# Editing a nanobody against a YCII-related domain protein

The target was a YCII-related domain-containing protein from Actinomycetes.

Target sequence: MKTYLISLFSPDGPVPPEAELARIMADLEVVNADIRAAGGWVFAGGLAEQASATVVRAGADPLMTDGPFVESREHLGGLSIVQSDDYDVVLDWATRIAKATGLPIEVRPFQDQGRPGQAPTTQ

Starting nanobody, numbered sequentially along the chain: QLQLVESGGGLVQAGGSLRLSCTASGSAYLMGWFRQGPGKEREFVAYINVDKGTTYYADSVKGRFTISRDNAKNTLYLQMNSLKSEDTAVYYCAAIPSEAQYHFGVWGKGTRVTVSS

Backbone model:
């Protein structure tokens, strides 16, 4: 069983109309409920605006700067962390999230660290 | 960080009334109510724009339900009158935090409303 990061990217553009935001929220919760029912839920959440980020670079002066790590027209706006034995199931969840939100979605597996309560794999 | 806590659900006879409450721990742009009946998808009930005070209702509840907010208590209300058996559902408070991305919201745990005939 592997763990996946599902990243949702937001454009800088205007906020959708309020009725559309309510619909997106509801549609996304349907997908999240199905992930929970399948036993694949770990976490999901939206991020604050990228302007609220702080970048820390050891050895830099200043050490800390405001703003996102990478300035872009699309930026990380939220994420889901899910688990499954089947990558096609994860891609189906991600596809449904993309349809619900209209946003670009990236699916990326976590490094294999083993399951909770097991000894870590070492080389 | 925004947390939502609902209360006020219960068992009520058809034609009766209930008032649901939702207390928020932080600021929100939109707040509202959704519901999920047995074997049904979660559906929109009502929402309010926190700053403008503008309210919106699903057609199925117009004239029977009233959404309102107490700014001092940071509390959202749903007054439900003339309740019907079709209104039986778990009612969820929902909010889009003021600082969040426009497409992500926060949900409460829900409060159950049962309307008996």
């Amino acid at each position: 069983m592997k763990t996946y990061l599902i990243s949702l990217f937001s454009p800088d553009g205007p906020v959708p109309p309020e009725a559309e935001l309510a619909r997106i929220m509801a549609d996304l919760e349907v997908v999240n409920a199905d992930i929970r029912a399948a036993g694949g839920w770990v976490f999901a959440g939206g991020l604050a605006e990228q302007a609220s980020a702080t970048v820390v670079r050891a050895g830099a002066d200043p050490l800390m700067t405001d703003g996102p790590f990478v300035e872009s027209r699309e930026h990380l706006g939220g994420l889901s962390i899910v688990q499954s034995d089947d990558y096609d199931v994860v891609l189906d969840w991600a596809t449904r999230i993309a349809k619900a939100t209209g946003l670009p979605i990236e699916v990326r597996p976590f490094q294999d660290q083993g399951r909770p309560g097991q000894a870590p794999t070492t080389q | 960080q925004l947390q939502l806590v609902e209360s006020g659900g219960g068992l009520v006879q058809a034609g009766g009334s209930l008032r649901l409450s939702c207390t928020a721990s932080g600021s929100a742009y939109l707040m509202g109510w959704f519901r999920q009946g047995p074997g049904k998808e979660r559906e929109f009930v009502a929402y309010i724009n926190v700053d403008k005070g503008t309210t919106y209702y699903a057609d199925s509840v117009k004239g029977r339900f009233t959404i309102s907010r107490d700014n001092a208590k940071n509390t959202l209300y749903l007054q439900m009158n003339s309740l019907k058996s079709e209104d039986t559902a778990v009612y969820y408070c929902a909010a889009i935090p003021s600082e969040a991305q426009y497409h992500f919201g926060v949900w409460g745990k829900g409060t159950r409303v049962t309307v008996s005939s």

All structures and binding effects described here were predicted by computation, and none was measured.

## The helix around target E18 and the loop before it

The first step changed N to L at position 49 of the binder, where N49 had hydrogen-bonded to target E18 and rested against it. Predicted binding was reduced, and the starting design was kept. The variant could not be placed reliably on the target, but a plausible inference is that leucine was too hydrophobic a neighbor for a carboxylate.

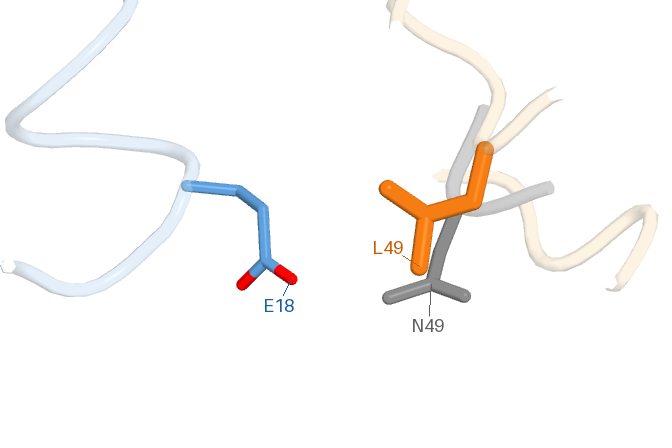
N to L at position 49 beside target E18, with the old side chain in gray, the new one in orange and the target in blue. These views use one predicted model apiece and draw its polar contacts as dashes; only those that persist from model to model count as bonds in the text.

Next came A to R at position 100, where the alanine had only grazed target L47. Predicted affinity increased, and this became the best design so far. R100 hydrogen-bonded to the backbone of target P11, D12 and G13 and lay against V15. Its length probably let it reach a loop that alanine could not, although contacts also shifted elsewhere.

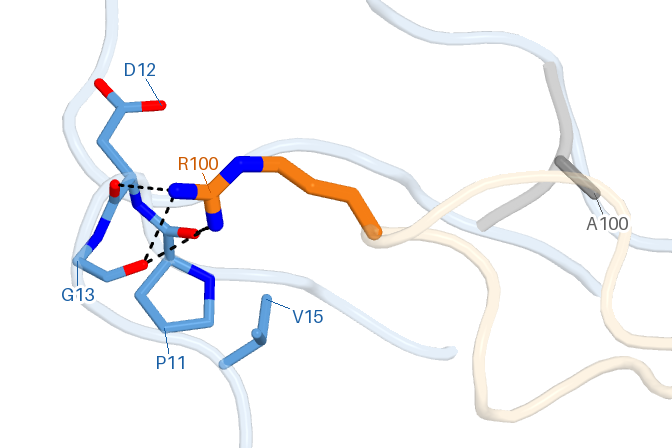
A to R at position 100, with target P11, D12, G13 and V15 and the old binder laid onto the new pose.

Binder Y47 hydrogen-bonded to the backbone of target E18 and A19 and touched E18 and A22. With Y to H at position 47, predicted binding was essentially unchanged, so tyrosine stayed. Histidine kept only the contact with target E18, which binder L30 now also touched. A smaller ring apparently sufficed without those hydrogen bonds.

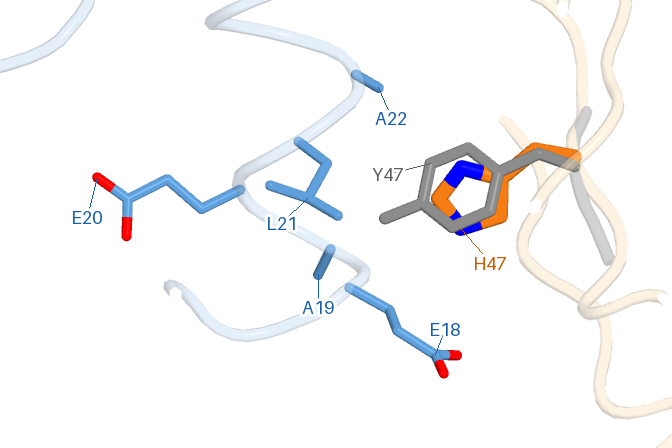
Y to H at position 47, with target E18, A19 and A22.

R to V at position 100 replaced the arginine that bonded to the backbone of target P11, D12 and G13 and touched V15. The calculation disfavored the edit, and R100 remained. No dependable pose emerged, though a short, nonpolar branch would be expected to suit the loop's polar backbone poorly.

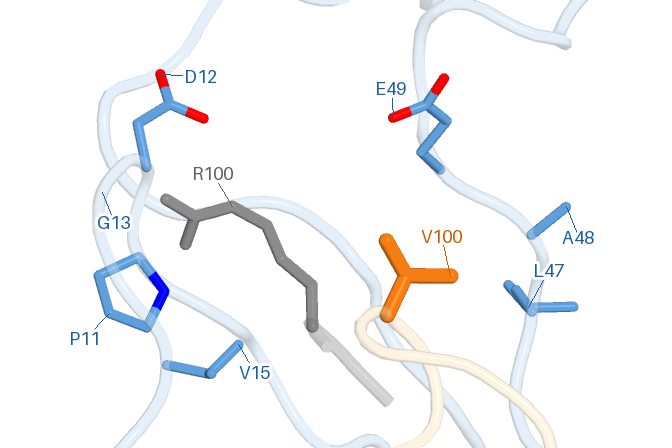
R to V at position 100, with target P11, D12, G13, V15 and L47.

## Target M25 and the neighboring strands

The following step changed A to Y at position 94, where alanine sat against target M25. The variant scored about level with the best design so far and was not adopted. Tyrosine also touched only target M25, while binder R100 lost its bond to target D12. There seemed to be room for a ring, but little for it to gain.

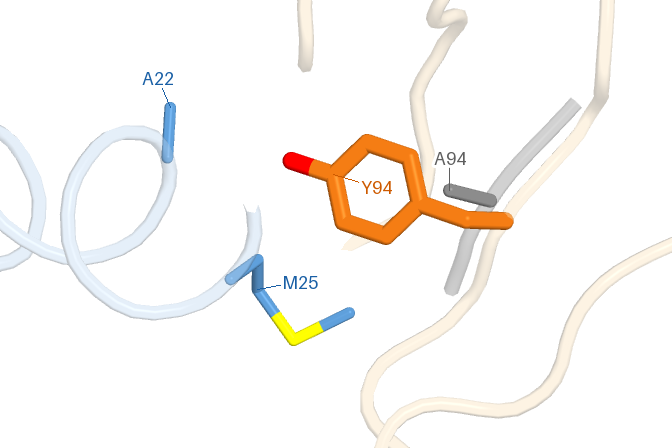
A to Y at position 94, with target A22 and M25.

Binder G105 made only marginal contact with target M25. After G to V at position 105, predicted binding improved, and the edit was carried forward. Valine settled against target M25 as binder W107 lost touch with it, and binder Y47 gained contact with target L21 and a bond to the backbone of A22. Giving the methionine a hydrophobic partner where there had been no side chain was the likely benefit.

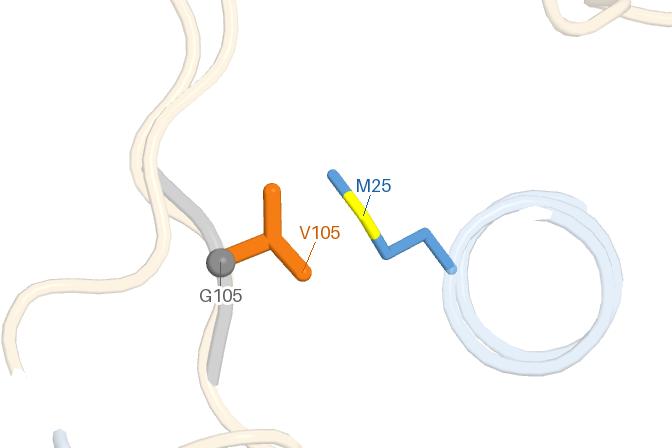
G to V at position 105, with target M25.

F to Y at position 104 added a hydroxyl to a ring that touched target L8, G45, G46, G78 and L79. The edit was predicted to stabilize the complex and was retained. Of those partners, however, tyrosine kept only G45 and G46, and binder L30 lost target L21. With no new hydrogen bond either, the contacts did not explain the gain.

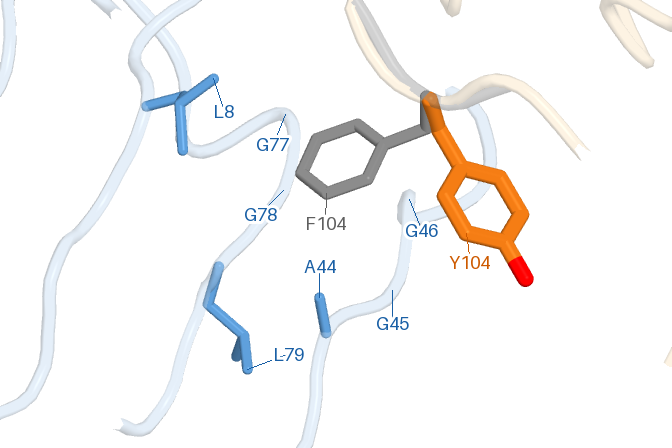
F to Y at position 104, with target L8, G45, G46, G78 and L79.

V to P at position 105 replaced the valine lying against target M25. Predicted affinity decreased, so valine was kept. Proline still reached M25, but neighboring contacts rearranged, and binder Y102 lost a hydrogen bond to the backbone of target T101. Proline restricts the backbone and lacks an amide hydrogen, so it may have distorted the binder's loop.

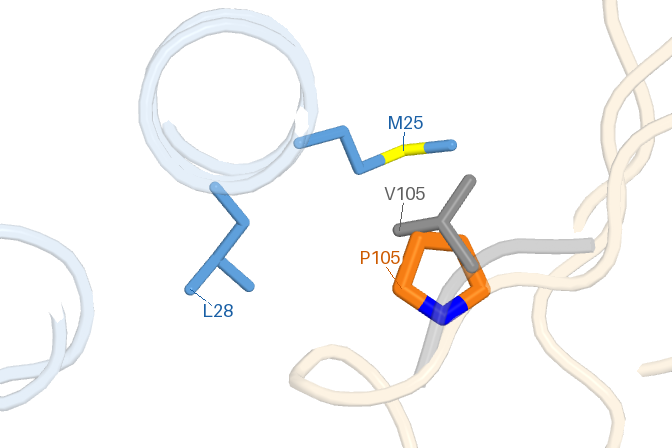
V to P at position 105, with target M25 and L28.

## The helix face around target L21

By this point binder Y47 lay along target E18, L21, A22 and M25, hydrogen-bonding to the backbone of E18 and A22. Y to D at position 47 greatly reduced predicted binding and was discarded. The variant had no trustworthy pose. Since histidine had been tolerated earlier, the site probably needed a ring to cover the helix, whereas aspartate offered little surface and brought negative charge toward target E18.

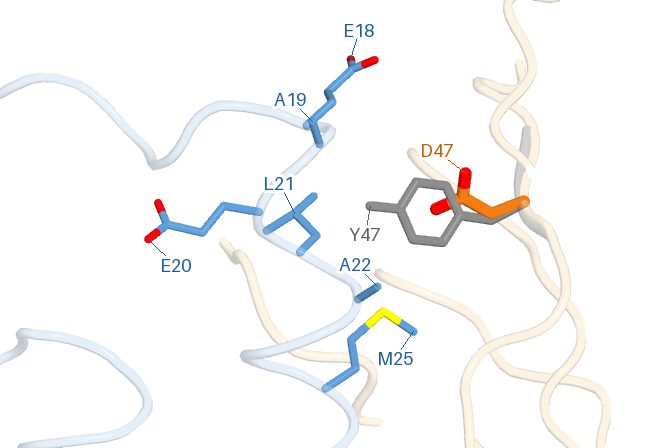
Y to D at position 47, with target E18, L21, A22 and M25 and the variant laid onto the earlier design's pose.

I to L at position 96 moved a branch in the side chain that touched target L21 and M25. This variant scored below the best design so far and was dropped. Leucine held M25 but lost L21, while binder Y29 lost target L21 and binder Y47 lost target M25. The two residues are equal in size and similarly hydrophobic, which suggested that shape mattered here.

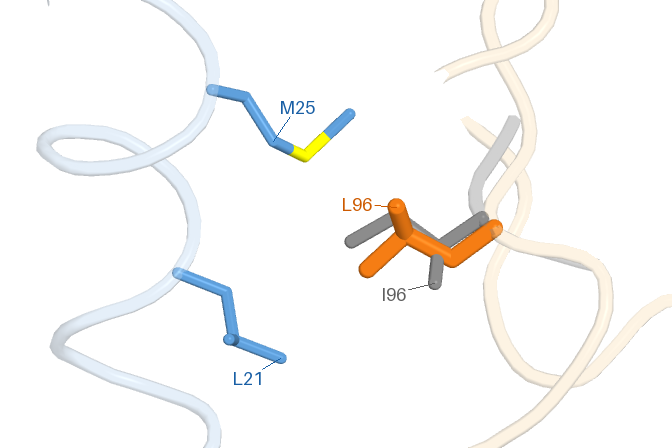
I to L at position 96, with target L21 and M25.

Binder Y29 hydrogen-bonded to target E18 and leaned on E18 and L21. Y to D at position 29 was strongly disfavored by the calculation, and tyrosine stayed. Aspartate made no consistent contact with the target, and binder Y47 and E99 lost contacts too. Removing the ring and its hydrogen bond, while adding an acid near a glutamate, likely loosened this side of the interface.

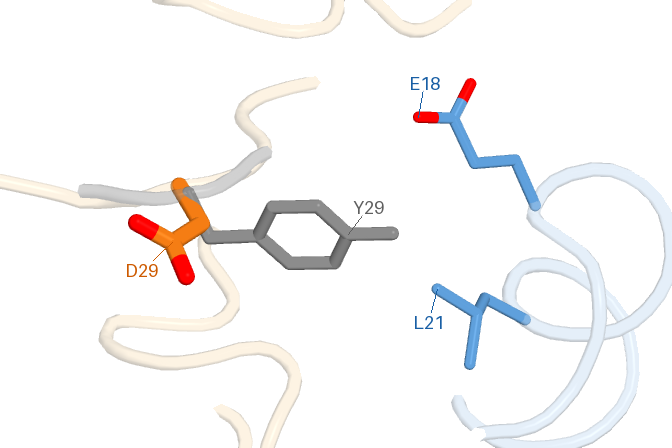
Y to D at position 29, with target E18 and L21.

## Polar contacts at target P11 to G13 and E18

R to Y at position 100 exchanged the arginine, which now bonded to the backbone of target P11 and G13 and touched D12 and V15. Predicted affinity decreased, and the edit was set aside. Tyrosine contacted target V15 and E49 without bonding to the loop. Its rigid ring may have adapted less well to this polar edge.

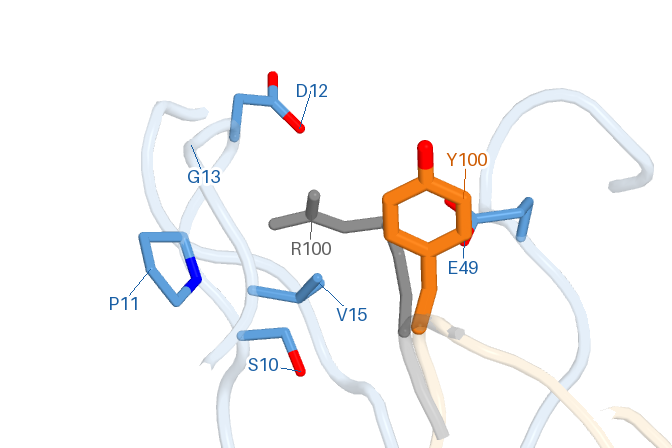
R to Y at position 100, with target P11, D12, G13, V15 and E49.

N to D at position 49 put an acid in place of the amide that touched and hydrogen-bonded to target E18. Predicted binding stayed about the same, and N49 was kept. Aspartate lost the bond but remained against E18 despite their like charges. Taken with the leucine result, this suggested that a compact, polar side chain mattered more than the bond itself.

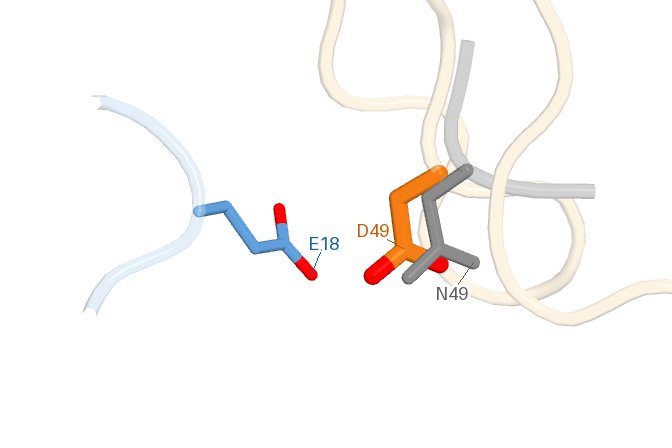
N to D at position 49, with target E18.

R to E at position 100 reversed the charge of the residue engaging target P11, D12, G13 and V15. The calculation showed no clear preference, so arginine remained. Glutamate lost those contacts and sat near the similarly charged target E49, leaving its tolerance unexplained by the contacts. Across all residues tried here, a long, flexible, polar side chain seemed to count for more than positive charge or particular bonds.

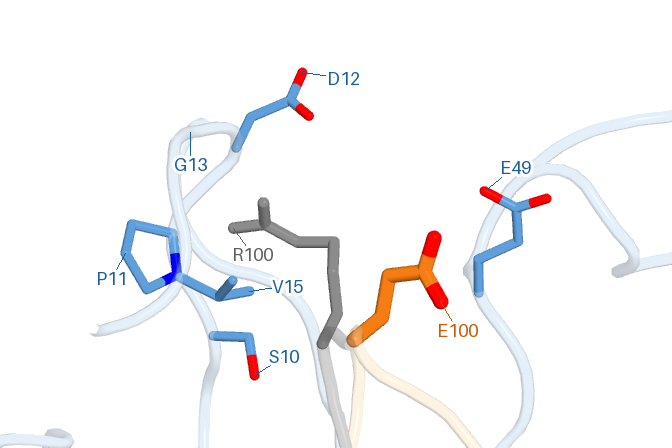
R to E at position 100, with target P11, D12, G13, V15 and E49.

Binder Y56 touched target E18 and A19 and hydrogen-bonded to E18. Y to F at position 56 was predicted to destabilize the complex severely and was not kept. The ring retained both neighbors, but the hydrogen bond was gone, and binder Y47 lost target M25 and its bond to the backbone of A22. Because only a hydroxyl had been removed, its bond to E18 probably helped hold the helix in place.

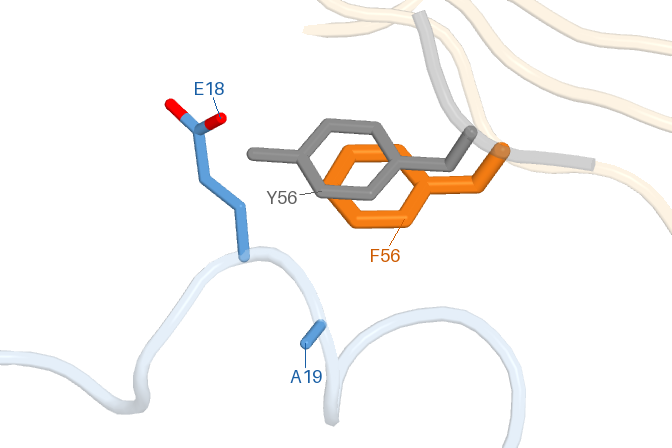
Y to F at position 56, with target E18 and A19.

## The strand surface and adjoining hydrophobic residues

Y to L at position 104 replaced the ring resting on target G45 and G46. Predicted affinity hardly moved, and Y104 stayed. Leucine touched only target G46, which implied that neither an aromatic ring nor a hydroxyl was essential here.

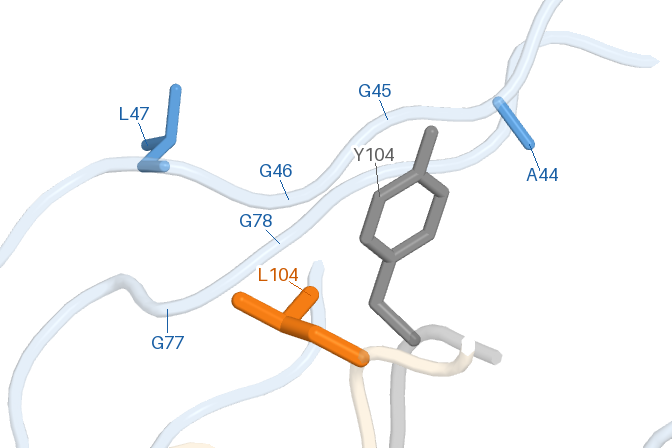
Y to L at position 104, with target G45, G46, L47 and G78.

Binder H103 contacted target L8, G77 and L103 and hydrogen-bonded to the backbone of G77. H to W at position 103 scored above the best design so far and took its place. Tryptophan gave up the bond, kept those neighbors and added target S10, while binder L30 and Y102 regained target L21 and V15, respectively. Broader coverage of this largely nonpolar patch probably outweighed both the lost bond and a new approach of binder E99 to the like-charged target E18.

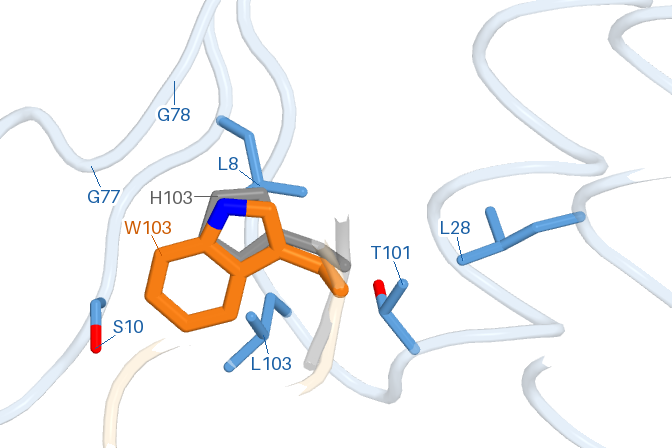
H to W at position 103, with target L8, S10, G77 and L103.

I to F at position 96 enlarged the residue lying against target L21 and M25. Predicted binding was sharply reduced, and isoleucine was retained. Phenylalanine kept both partners, but binder Y29 lost target L21 and binder Y47 lost target M25, as they had with leucine. The ring may have displaced its neighbors, although the contacts alone did not account for the size of the drop.

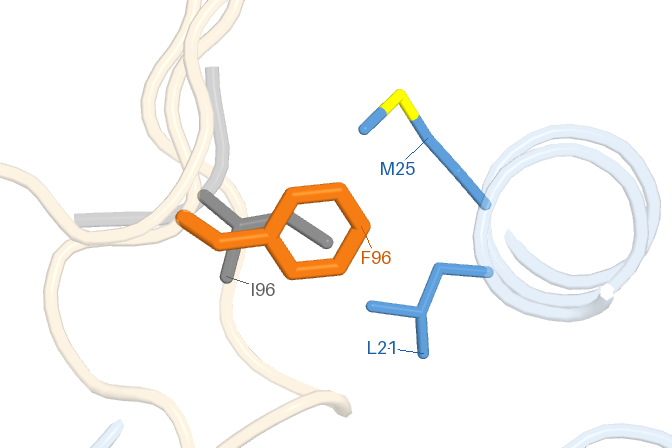
I to F at position 96, with target L21 and M25.

## The whole interface

The best design overall carried A to R at position 100, H to W at position 103, F to Y at position 104 and G to V at position 105. It scored far above the starting nanobody, and its interface was predicted with confidence.

Final sequence: QLQLVESGGGLVQAGGSLRLSCTASGSAYLMGWFRQGPGKEREFVAYINVDKGTTYYADSVKGRFTISRDNAKNTLYLQMNSLKSEDTAVYYCAAIPSERQYWYVVWGKGTRVTVSS

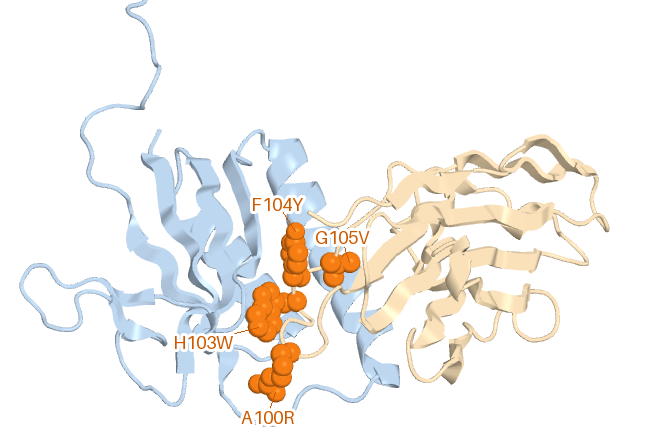
The final complex, with the target in pale blue, the binder in pale orange and side chains that differ from the start as orange spheres.

The predictions favored a binder that surrounded target E18 with polar partners and covered the hydrophobic helix face beside it. Binder Y29, N49 and Y56 all hydrogen-bonded to E18. Both tyrosines appeared important, while position 49 also accepted aspartate. Against target L21 and M25, the preference was for a ring at binder position 47, isoleucine at 96 and valine at 105. Further along the helix, binder R42 and W107 engaged target E29, though neither was tested by an edit.

Away from the helix, the calculation favored tryptophan at binder position 103, over target L8 and L103, beside the extensively engaged but unedited binder Y102. Position 104 took tyrosine or leucine, and position 100 did best with a long, flexible side chain of either charge. The choices to avoid, according to the predictions, were aspartate at binder position 29 or 47, leucine at 49, loss of the hydroxyl at 56, leucine or phenylalanine at 96, valine or tyrosine at 100, and proline at 105.